Side-chain changes in a minibinder against a bacterial DUF985 protein

The site on this bacterial DUF985 domain-containing protein posed a problem of mixed chemistry. Proline, aromatic and aliphatic side chains lay among acidic ones, many of them on loops, so a binder had to cover nonpolar surface while accommodating nearby negative charge. All structures and binding effects described here came from computation rather than measurement.

Target sequence: MTAQEIIQHLQLLPHPEGGYYRETYRATDTLTTAEGNTRSVSTAIYYLLENEDKSHFHRIKSDELWFFHQGQALEIILLTPGQPTRLVLGSNFSSGELPQAVVPANTWFAAHLPHRAGFALVSCTVAPGFDFADFELAERAALLAEFPQEAELVEQFT

Starting minibinder, 63 residues: QTRADKLYERITGVLAKMAAISEKGNKSPADYERNLELFKEFLRLFKEGVKTGDWPEVLKRLQ

Backbone model:
Amino acid sequence: MTAQEIIQHLQLLPHPEGGYYRETYRATDTLTTAEGNTRSVSTAIYYLLENEDKSHFHRIKSDELWFFHQGQALEIILLTPGQPTRLVLGSNFSSGELPQAVVPANTWFAAHLPHRAGFALVSCTVAPGFDFADFELAERAALLAEFPQEAELVEQFT
Amino acid sequence: QTRADKLYERITGVLAKMAAISEKGNKSPADYERNLELFKEFLRLFKEGVKTGDWPEVLKRLQ
Repeated sequence: MTAQEIIQHLQLLPHPEGGYYRETYRATDTLTTAEGNTRSVSTAIYYLLENEDKSHFHRIKSDELWFFHQGQALEIILLTPGQPTRLVLGSNFSSGELPQAVVPANTWFAAHLPHRAGFALVSCTVAPGFDFADFELAERAALLAEFPQEAELVEQFT
Repeated sequence: QTRADKLYERITGVLAKMAAISEKGNKSPADYERNLELFKEFLRLFKEGVKTGDWPEVLKRLQ
């Protein structure tokens, strides 16, 4: 199945940040966050990256789980203390790929296809649910100041 | 024309440009960079609408 066939079949829309997505679930129950905001209990999307698409460094205030469905390996890069953490989503267990990954709340992360060709189809869940008010896109200069030892990586994904 | 009408027009303009880039078959490095700049503009307009109180009306019209 090609990326275009998947996009059409799942009715994916262009994602503002890059790639394609569609929200498939938003819980009707809500909760109040520690900051006093009302959020859905949970949200879920399909997400597809192809070729040289990237998700640039950003963070949100909730944990985000990623679930691999099909395609090429997809790499999530977390800016964690010390060294970056690289999580590779995919189905090839012998090469260290896993079908599930967790991005902890308040962690700068980016995503891409290491092979820069083909596509990856995943689902992402966010709990407490996604709201753009929580979304923070990294500013290059500020991120370089915070992670000066990671200049190449920061510049690649900002 | 209201303030919310002006914000709606600006947001739909940015979203239309991003959609056009996303639908290209062979995106150049310049296309990826332009899409990122448009996304930054969308975020700026979103935050402006929240600050002014216009976002709920704009969101209603986008749907």

In the starting model, binder helix 1 lay against target Pro14, Pro16 and Tyr20. Helix 2 extended from target Glu52, Asp53 and His56 to a nonpolar patch formed by Phe132, Ala133, Phe135 and Leu137. Each round altered the parent, meaning the best design so far, and was compared with it. All changes refer to binder residues.

Round 1. The change p.Asn35Val replaced a helix 2 asparagine that only grazed target Pro16 and Gly18. Predicted binding was reduced, and the starting design remained the parent. The variant could not be placed reliably on the target. Valine's lack of a polar group, or its modest helix propensity, may have contributed.

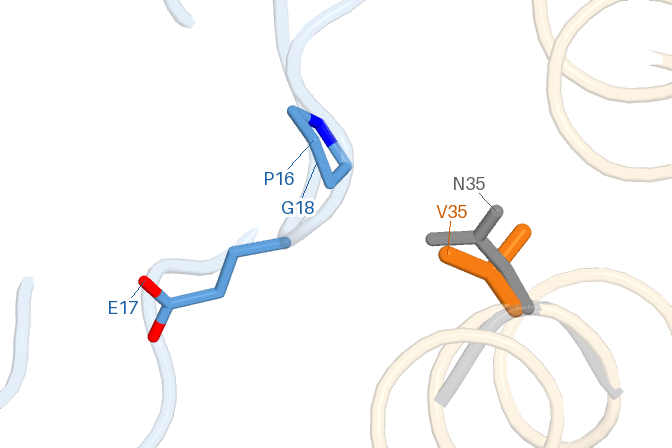
The p.Asn35Val variant is laid onto the parent's pose, with the old side chain gray, the new one orange, and target Pro16, Glu17 and Gly18 blue. Here and below, any dashes link polar atoms that lie close in one sampled model; the text follows the consensus of the predictions, so the two can differ.

Round 2. The same asparagine, at the edge of target Pro16 and Gly18, was exchanged in p.Asn35Arg. Predicted affinity rose, and the variant became the parent. Arg35 formed a salt bridge with target Asp53, which lost its salt bridge to binder Lys27 and a hydrogen bond to binder Tyr32. On helix 1, Leu15 gained packing against target Pro16, and Ala19 against Pro14. The long, cationic side chain probably suited the position because it could reach the carboxylate.

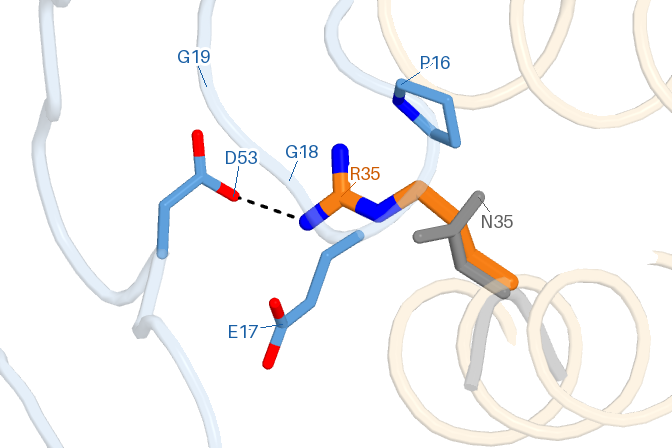
The change p.Asn35Arg is shown with target Pro16, Glu17, Gly18, Gly19 and Asp53.

Round 3. This round combined p.Glu23Ile in helix 1 with p.Arg35Lys in helix 2. Glu23 had brushed target Pro14 and Tyr20, while Arg35 had paired with Asp53. Predicted affinity fell sharply, and neither change was kept. No dependable binding arrangement emerged. Lysine retains the charge but may have lacked arginine's reach and hydrogen-bonding geometry, although its effect could not be separated from that of Ile23.

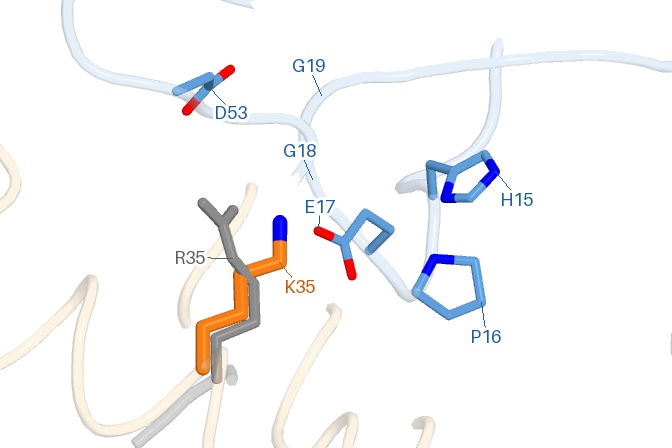
The change p.Arg35Lys is shown with target His15 through Gly19 and Asp53.

Round 4. In p.Phe46Asn, a small amide replaced a helix 2 ring that had rested on target Phe132 and Ala133. Predicted binding was essentially unchanged, so the parent stayed. Asn46 still contacted Phe132, binder Val50 took up the packing against Ala133, and binder Trp55 formed a hydrogen bond to target Asp131. These gains may have offset the loss of the ring.

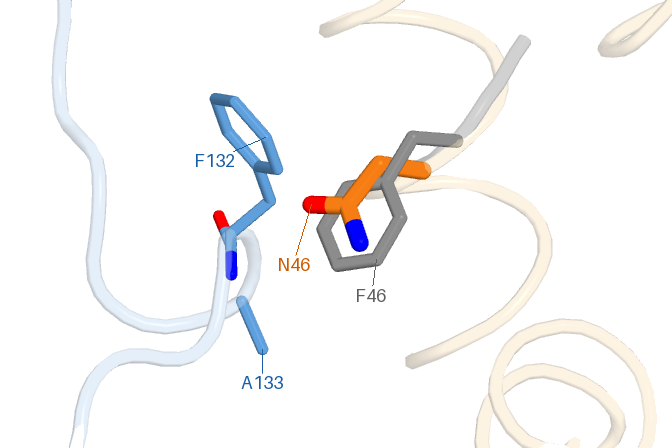
The change p.Phe46Asn appears beside target Phe132 and Ala133.

Round 5. Leu36, which lay on helix 2 against target His56, was altered by p.Leu36Glu. Predicted affinity decreased, and leucine was retained. The binder adopted a different pose, in which Glu36 hardly reached His56. A carboxylate probably packed less well than leucine and may have been unfavorable near the target's acidic loop.

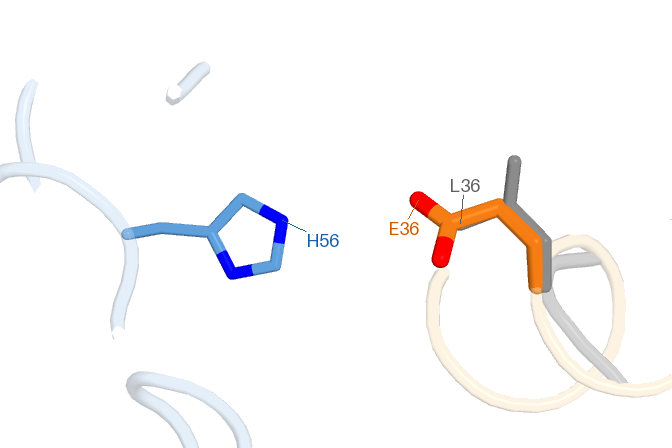
The change p.Leu36Glu is shown at target His56, with the parent laid onto the variant's pose.

Round 6. The helix 2 changes p.Tyr32Arg and p.Arg35Ala were made together. Tyr32 had lain against target Glu52 and Asp53, and Arg35 had supplied the salt bridge to Asp53. Predicted binding was greatly reduced, and the parent was kept. The model gave no trustworthy placement. Arginine at position 32 apparently could not compensate for removing both original side chains, though the cost of each change was unresolved.

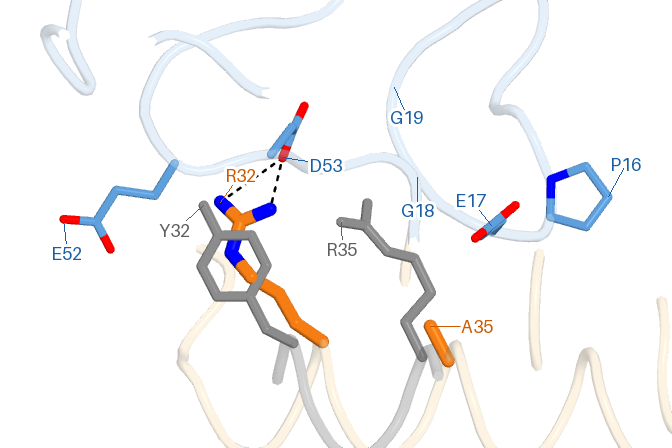
The changes p.Tyr32Arg and p.Arg35Ala are shown with target Pro16 through Gly19, Glu52 and Asp53.

Round 7. The single change p.Tyr32Ser removed the ring next to target Glu52 and Asp53 while leaving binder Arg35 in place. A large fall in predicted affinity followed, and tyrosine stayed. The variant's position on the target was uncertain. Serine also carries a hydroxyl, so the loss suggested that tyrosine's ring surface or reach mattered at this loop.

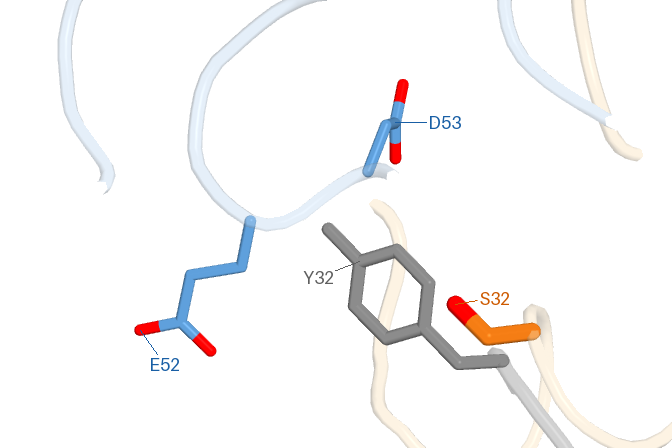
The change p.Tyr32Ser appears beside target Glu52 and Asp53.

Round 8. In helix 1, p.Glu23Tyr replaced a glutamate in marginal contact with target Pro14 and Tyr20. Predicted affinity remained about the same, and the change was not carried forward. Tyr23 packed against both residues, and binder Phe42 gained contact with target Pro16. The added contacts did not explain the neutral result, although this position may have been too peripheral to contribute much.

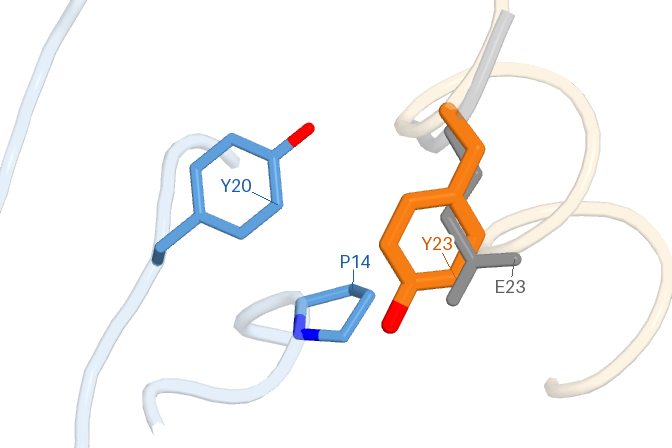
The change p.Glu23Tyr is shown with target Pro14 and Tyr20.

Round 9. The change p.Phe39Val shortened a helix 2 side chain seated among target Pro16, Glu17, Phe132, Phe135 and Leu137. Predicted affinity decreased steeply, leaving the parent in place. No reliable complex was obtained. Valine was probably too small to span the separate target segments that the phenyl ring had joined.

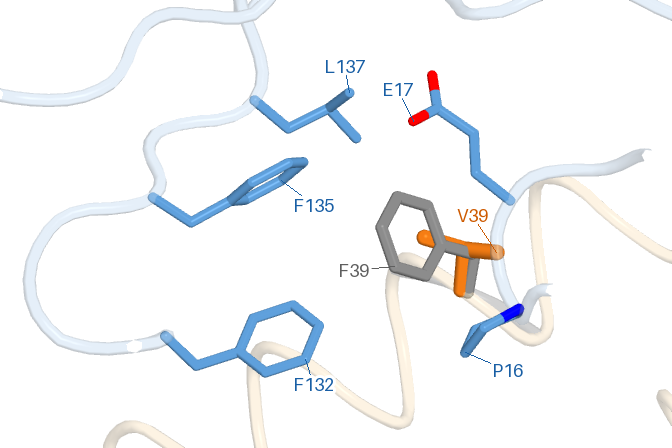
The p.Phe39Val variant is laid onto the parent's pose beside target Pro16, Glu17, Phe132, Phe135 and Leu137.

Round 10. In p.Ser22Thr, a methyl group was added to a helix 1 residue that touched target Pro14 and made a backbone hydrogen bond with Tyr20. Predicted binding was improved, and Thr22 was carried forward. It packed against target Pro14, Gly19 and Tyr20, although the hydrogen bond was no longer seen. The methyl group probably filled a small space against the target strands.

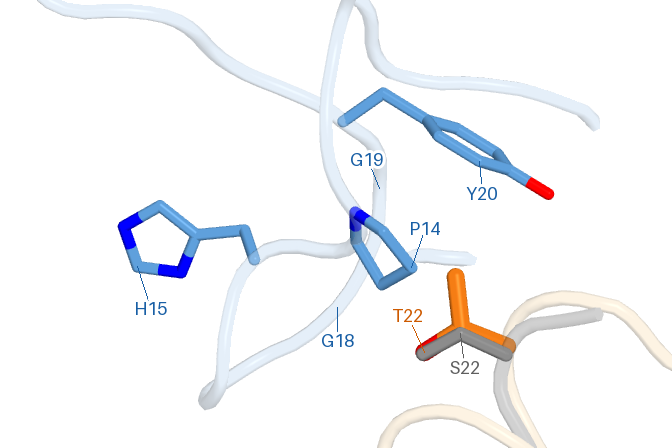
The change p.Ser22Thr is shown with target Pro14, His15, Gly18, Gly19 and Tyr20.

Round 11. The changes p.Met18Ile and p.Ala19Val altered helix 1 neighbors that contacted target Pro16 and Pro14, respectively. Predicted affinity increased, and both entered the parent. Each new residue kept the same proline partner, and binder Phe42 gained contact with Pro16. Contacts were lost between binder Thr22 and target Gly19, binder Glu23 and target Pro14, and binder Tyr32 and target Asp53. Branched side chains may have fitted the proline rings more closely, but neither change could be credited alone.

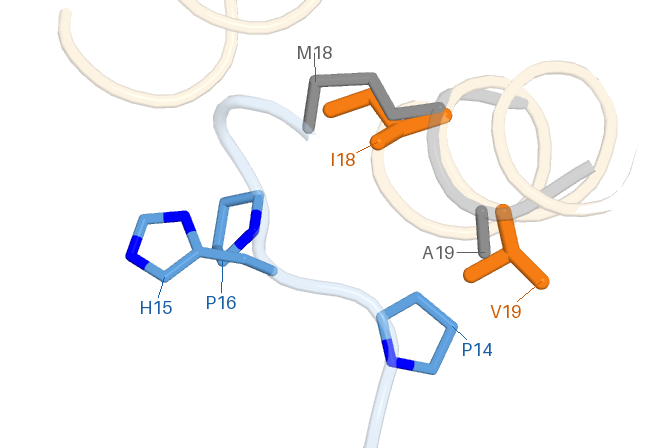
The changes p.Met18Ile and p.Ala19Val appear beside target Pro14, His15 and Pro16.

Round 12. The change p.Phe39Tyr added a hydroxyl to the ring that, in this parent, contacted target Pro16, Glu17, Phe135 and Leu137. Predicted binding was strongly reduced, and phenylalanine was retained. The variant had no well-defined placement. The hydroxyl may have been crowded or buried without a partner, which, together with the valine result, suggested a close requirement for size and nonpolar character.

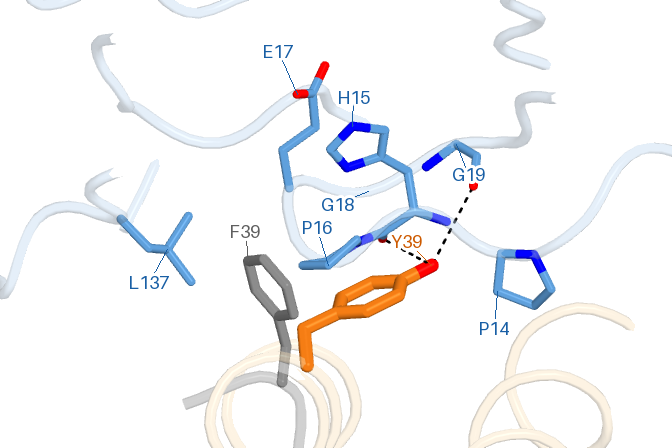
The change p.Phe39Tyr is shown with target Pro14 through Gly19 and Leu137.

Round 13. Leu15, which rested against target Pro16 from helix 1, was replaced in p.Leu15Pro. Predicted affinity fell far below that of the parent, which was kept. Binder Pro15 made no consistent contact with the target. Proline lacks the backbone amide hydrogen used in helical bonding, so it probably disturbed the helix as well as removing leucine's packing.

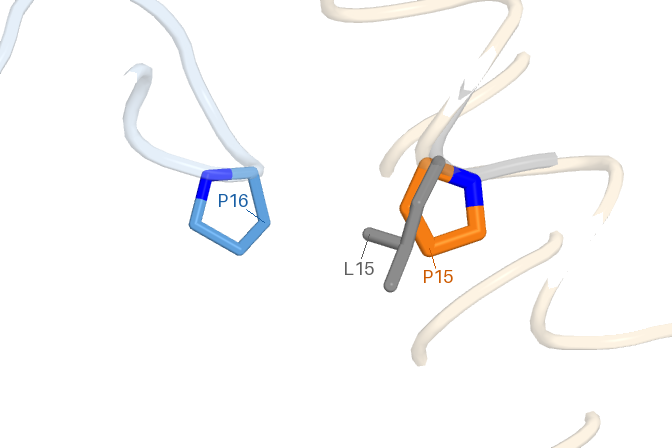
The change p.Leu15Pro appears beside target Pro16.

Round 14. The change p.Val19Met lengthened a helix 1 side chain that sat against target Pro14. Predicted affinity decreased, and valine stayed. Met19 reached both Pro14 and Tyr20 on the target, but the binder lay in a different pose. The longer chain may have been hard to accommodate in the arrangement that had accepted alanine and valine.

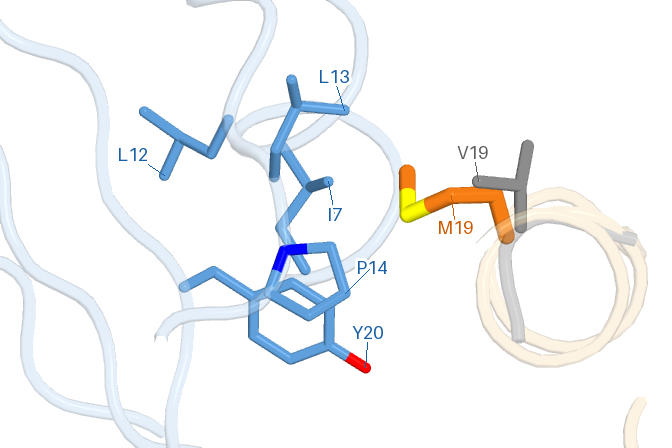
The change p.Val19Met is shown near target Ile7, Leu12, Leu13, Pro14 and Tyr20, with the parent laid onto the variant's pose.

Round 15. This round paired p.Thr22Trp in helix 1 with p.Phe42Val in helix 2. Thr22 had contacted target Tyr20, and Phe42 had touched Pro16 and Phe132. The pair greatly reduced predicted binding and was dropped. Trp22 packed against target Pro14, Tyr20 and Asp53 and hydrogen-bonded to Tyr20, whereas Val42 had no persistent target contact. Binder Val19 lost target Pro14, and binder Tyr32 shifted from Glu52 to Asp53. Tryptophan's bulk, the missing phenyl ring or both could have been responsible.

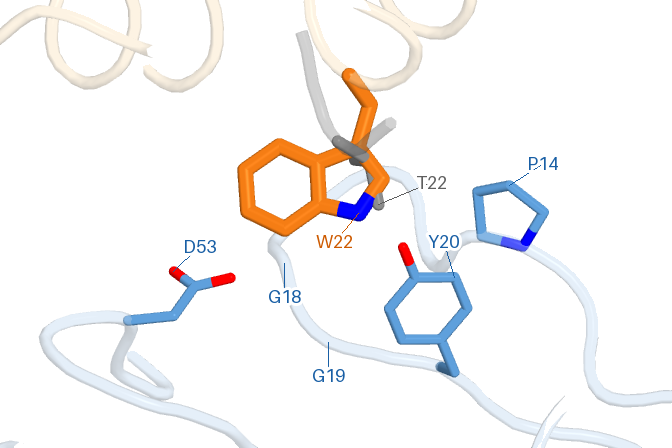
The change p.Thr22Trp is shown with target Pro14, Gly18, Gly19, Tyr20 and Asp53.

Round 16. In p.Phe46Val, a compact aliphatic residue replaced the helix 2 ring lying on target Phe132 and Ala133. Predicted affinity rose, making this variant the parent. Val46 kept the Phe132 contact, binder Val50 met Ala133, and Trp55 on helix 3 hydrogen-bonded to target Asp131. Asparagine had produced the same contacts without a net benefit, so valine's advantage probably came from combining small size with a nonpolar surface.

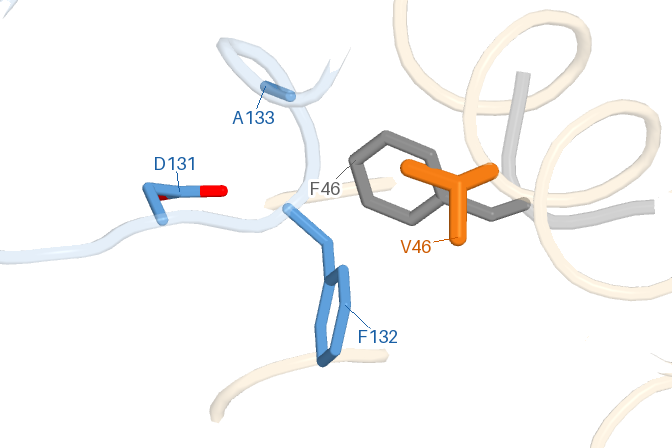
The change p.Phe46Val appears beside target Asp131, Phe132 and Ala133.

Round 17. The change p.Phe39Val was applied to the updated parent, where Phe39 contacted target Pro16, Glu17, Phe132, Phe135 and Leu137. Predicted affinity again fell sharply, and the change was not kept. Val39 retained only Pro16. Binder Tyr32 moved from target Glu52 to Asp53, and binder Arg35 lost its packing against Gly18. The intervening changes had apparently not relieved the dependence on this ring.

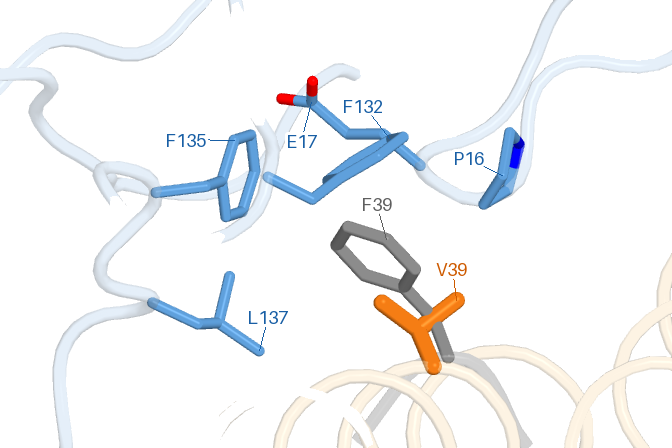
The change p.Phe39Val is shown with target Pro16, Glu17, Phe132, Phe135 and Leu137.

The best design overall was that of round 16, carrying p.Met18Ile, p.Ala19Val, p.Ser22Thr, p.Asn35Arg and p.Phe46Val. Its predicted binding was greatly improved over the starting design, and its interface was modelled with confidence.

Final sequence: QTRADKLYERITGVLAKIVAITEKGNKSPADYERRLELFKEFLRLVKEGVKTGDWPEVLKRLQ

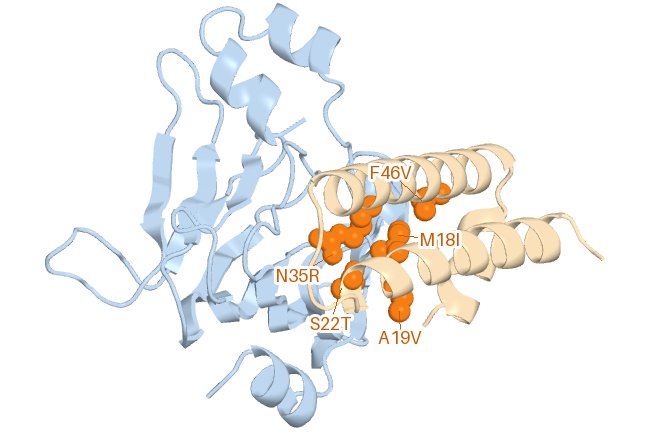
The whole final complex is shown with the target pale blue, the binder pale orange, and side chains that differ from the start as orange spheres.

The predictions favored a nonpolar center built around binder Phe39, which linked the target's Pro16 loop to Phe132, Phe135 and Leu137. Binder Lys40, Phe42 and Leu43 packed around this center, although none was tested alone. Toward the target's acidic loop, the preferred binder residues were tyrosine at 32 against Glu52, arginine at 35 paired with Asp53, and leucine at 36 against His56. At the other end, a small nonpolar residue was favored at 46, with binder Val50 and Trp55 reaching target Ala133 and Asp131. Along helix 1, the models preferred Leu15 and the compact, branched set of Ile18, Val19 and Thr22 over target Pro14, Pro16 and Tyr20.

The predictions disfavored shrinking or hydroxylating binder Phe39, as well as proline at 15, methionine at 19, serine at 32, valine at 35 and glutamate at 36. Extra contacts from larger residues at 19 or 23 brought no predicted gain. Overall, they favored side chains sized to the local nonpolar surface, with a positive charge placed to reach target Asp53.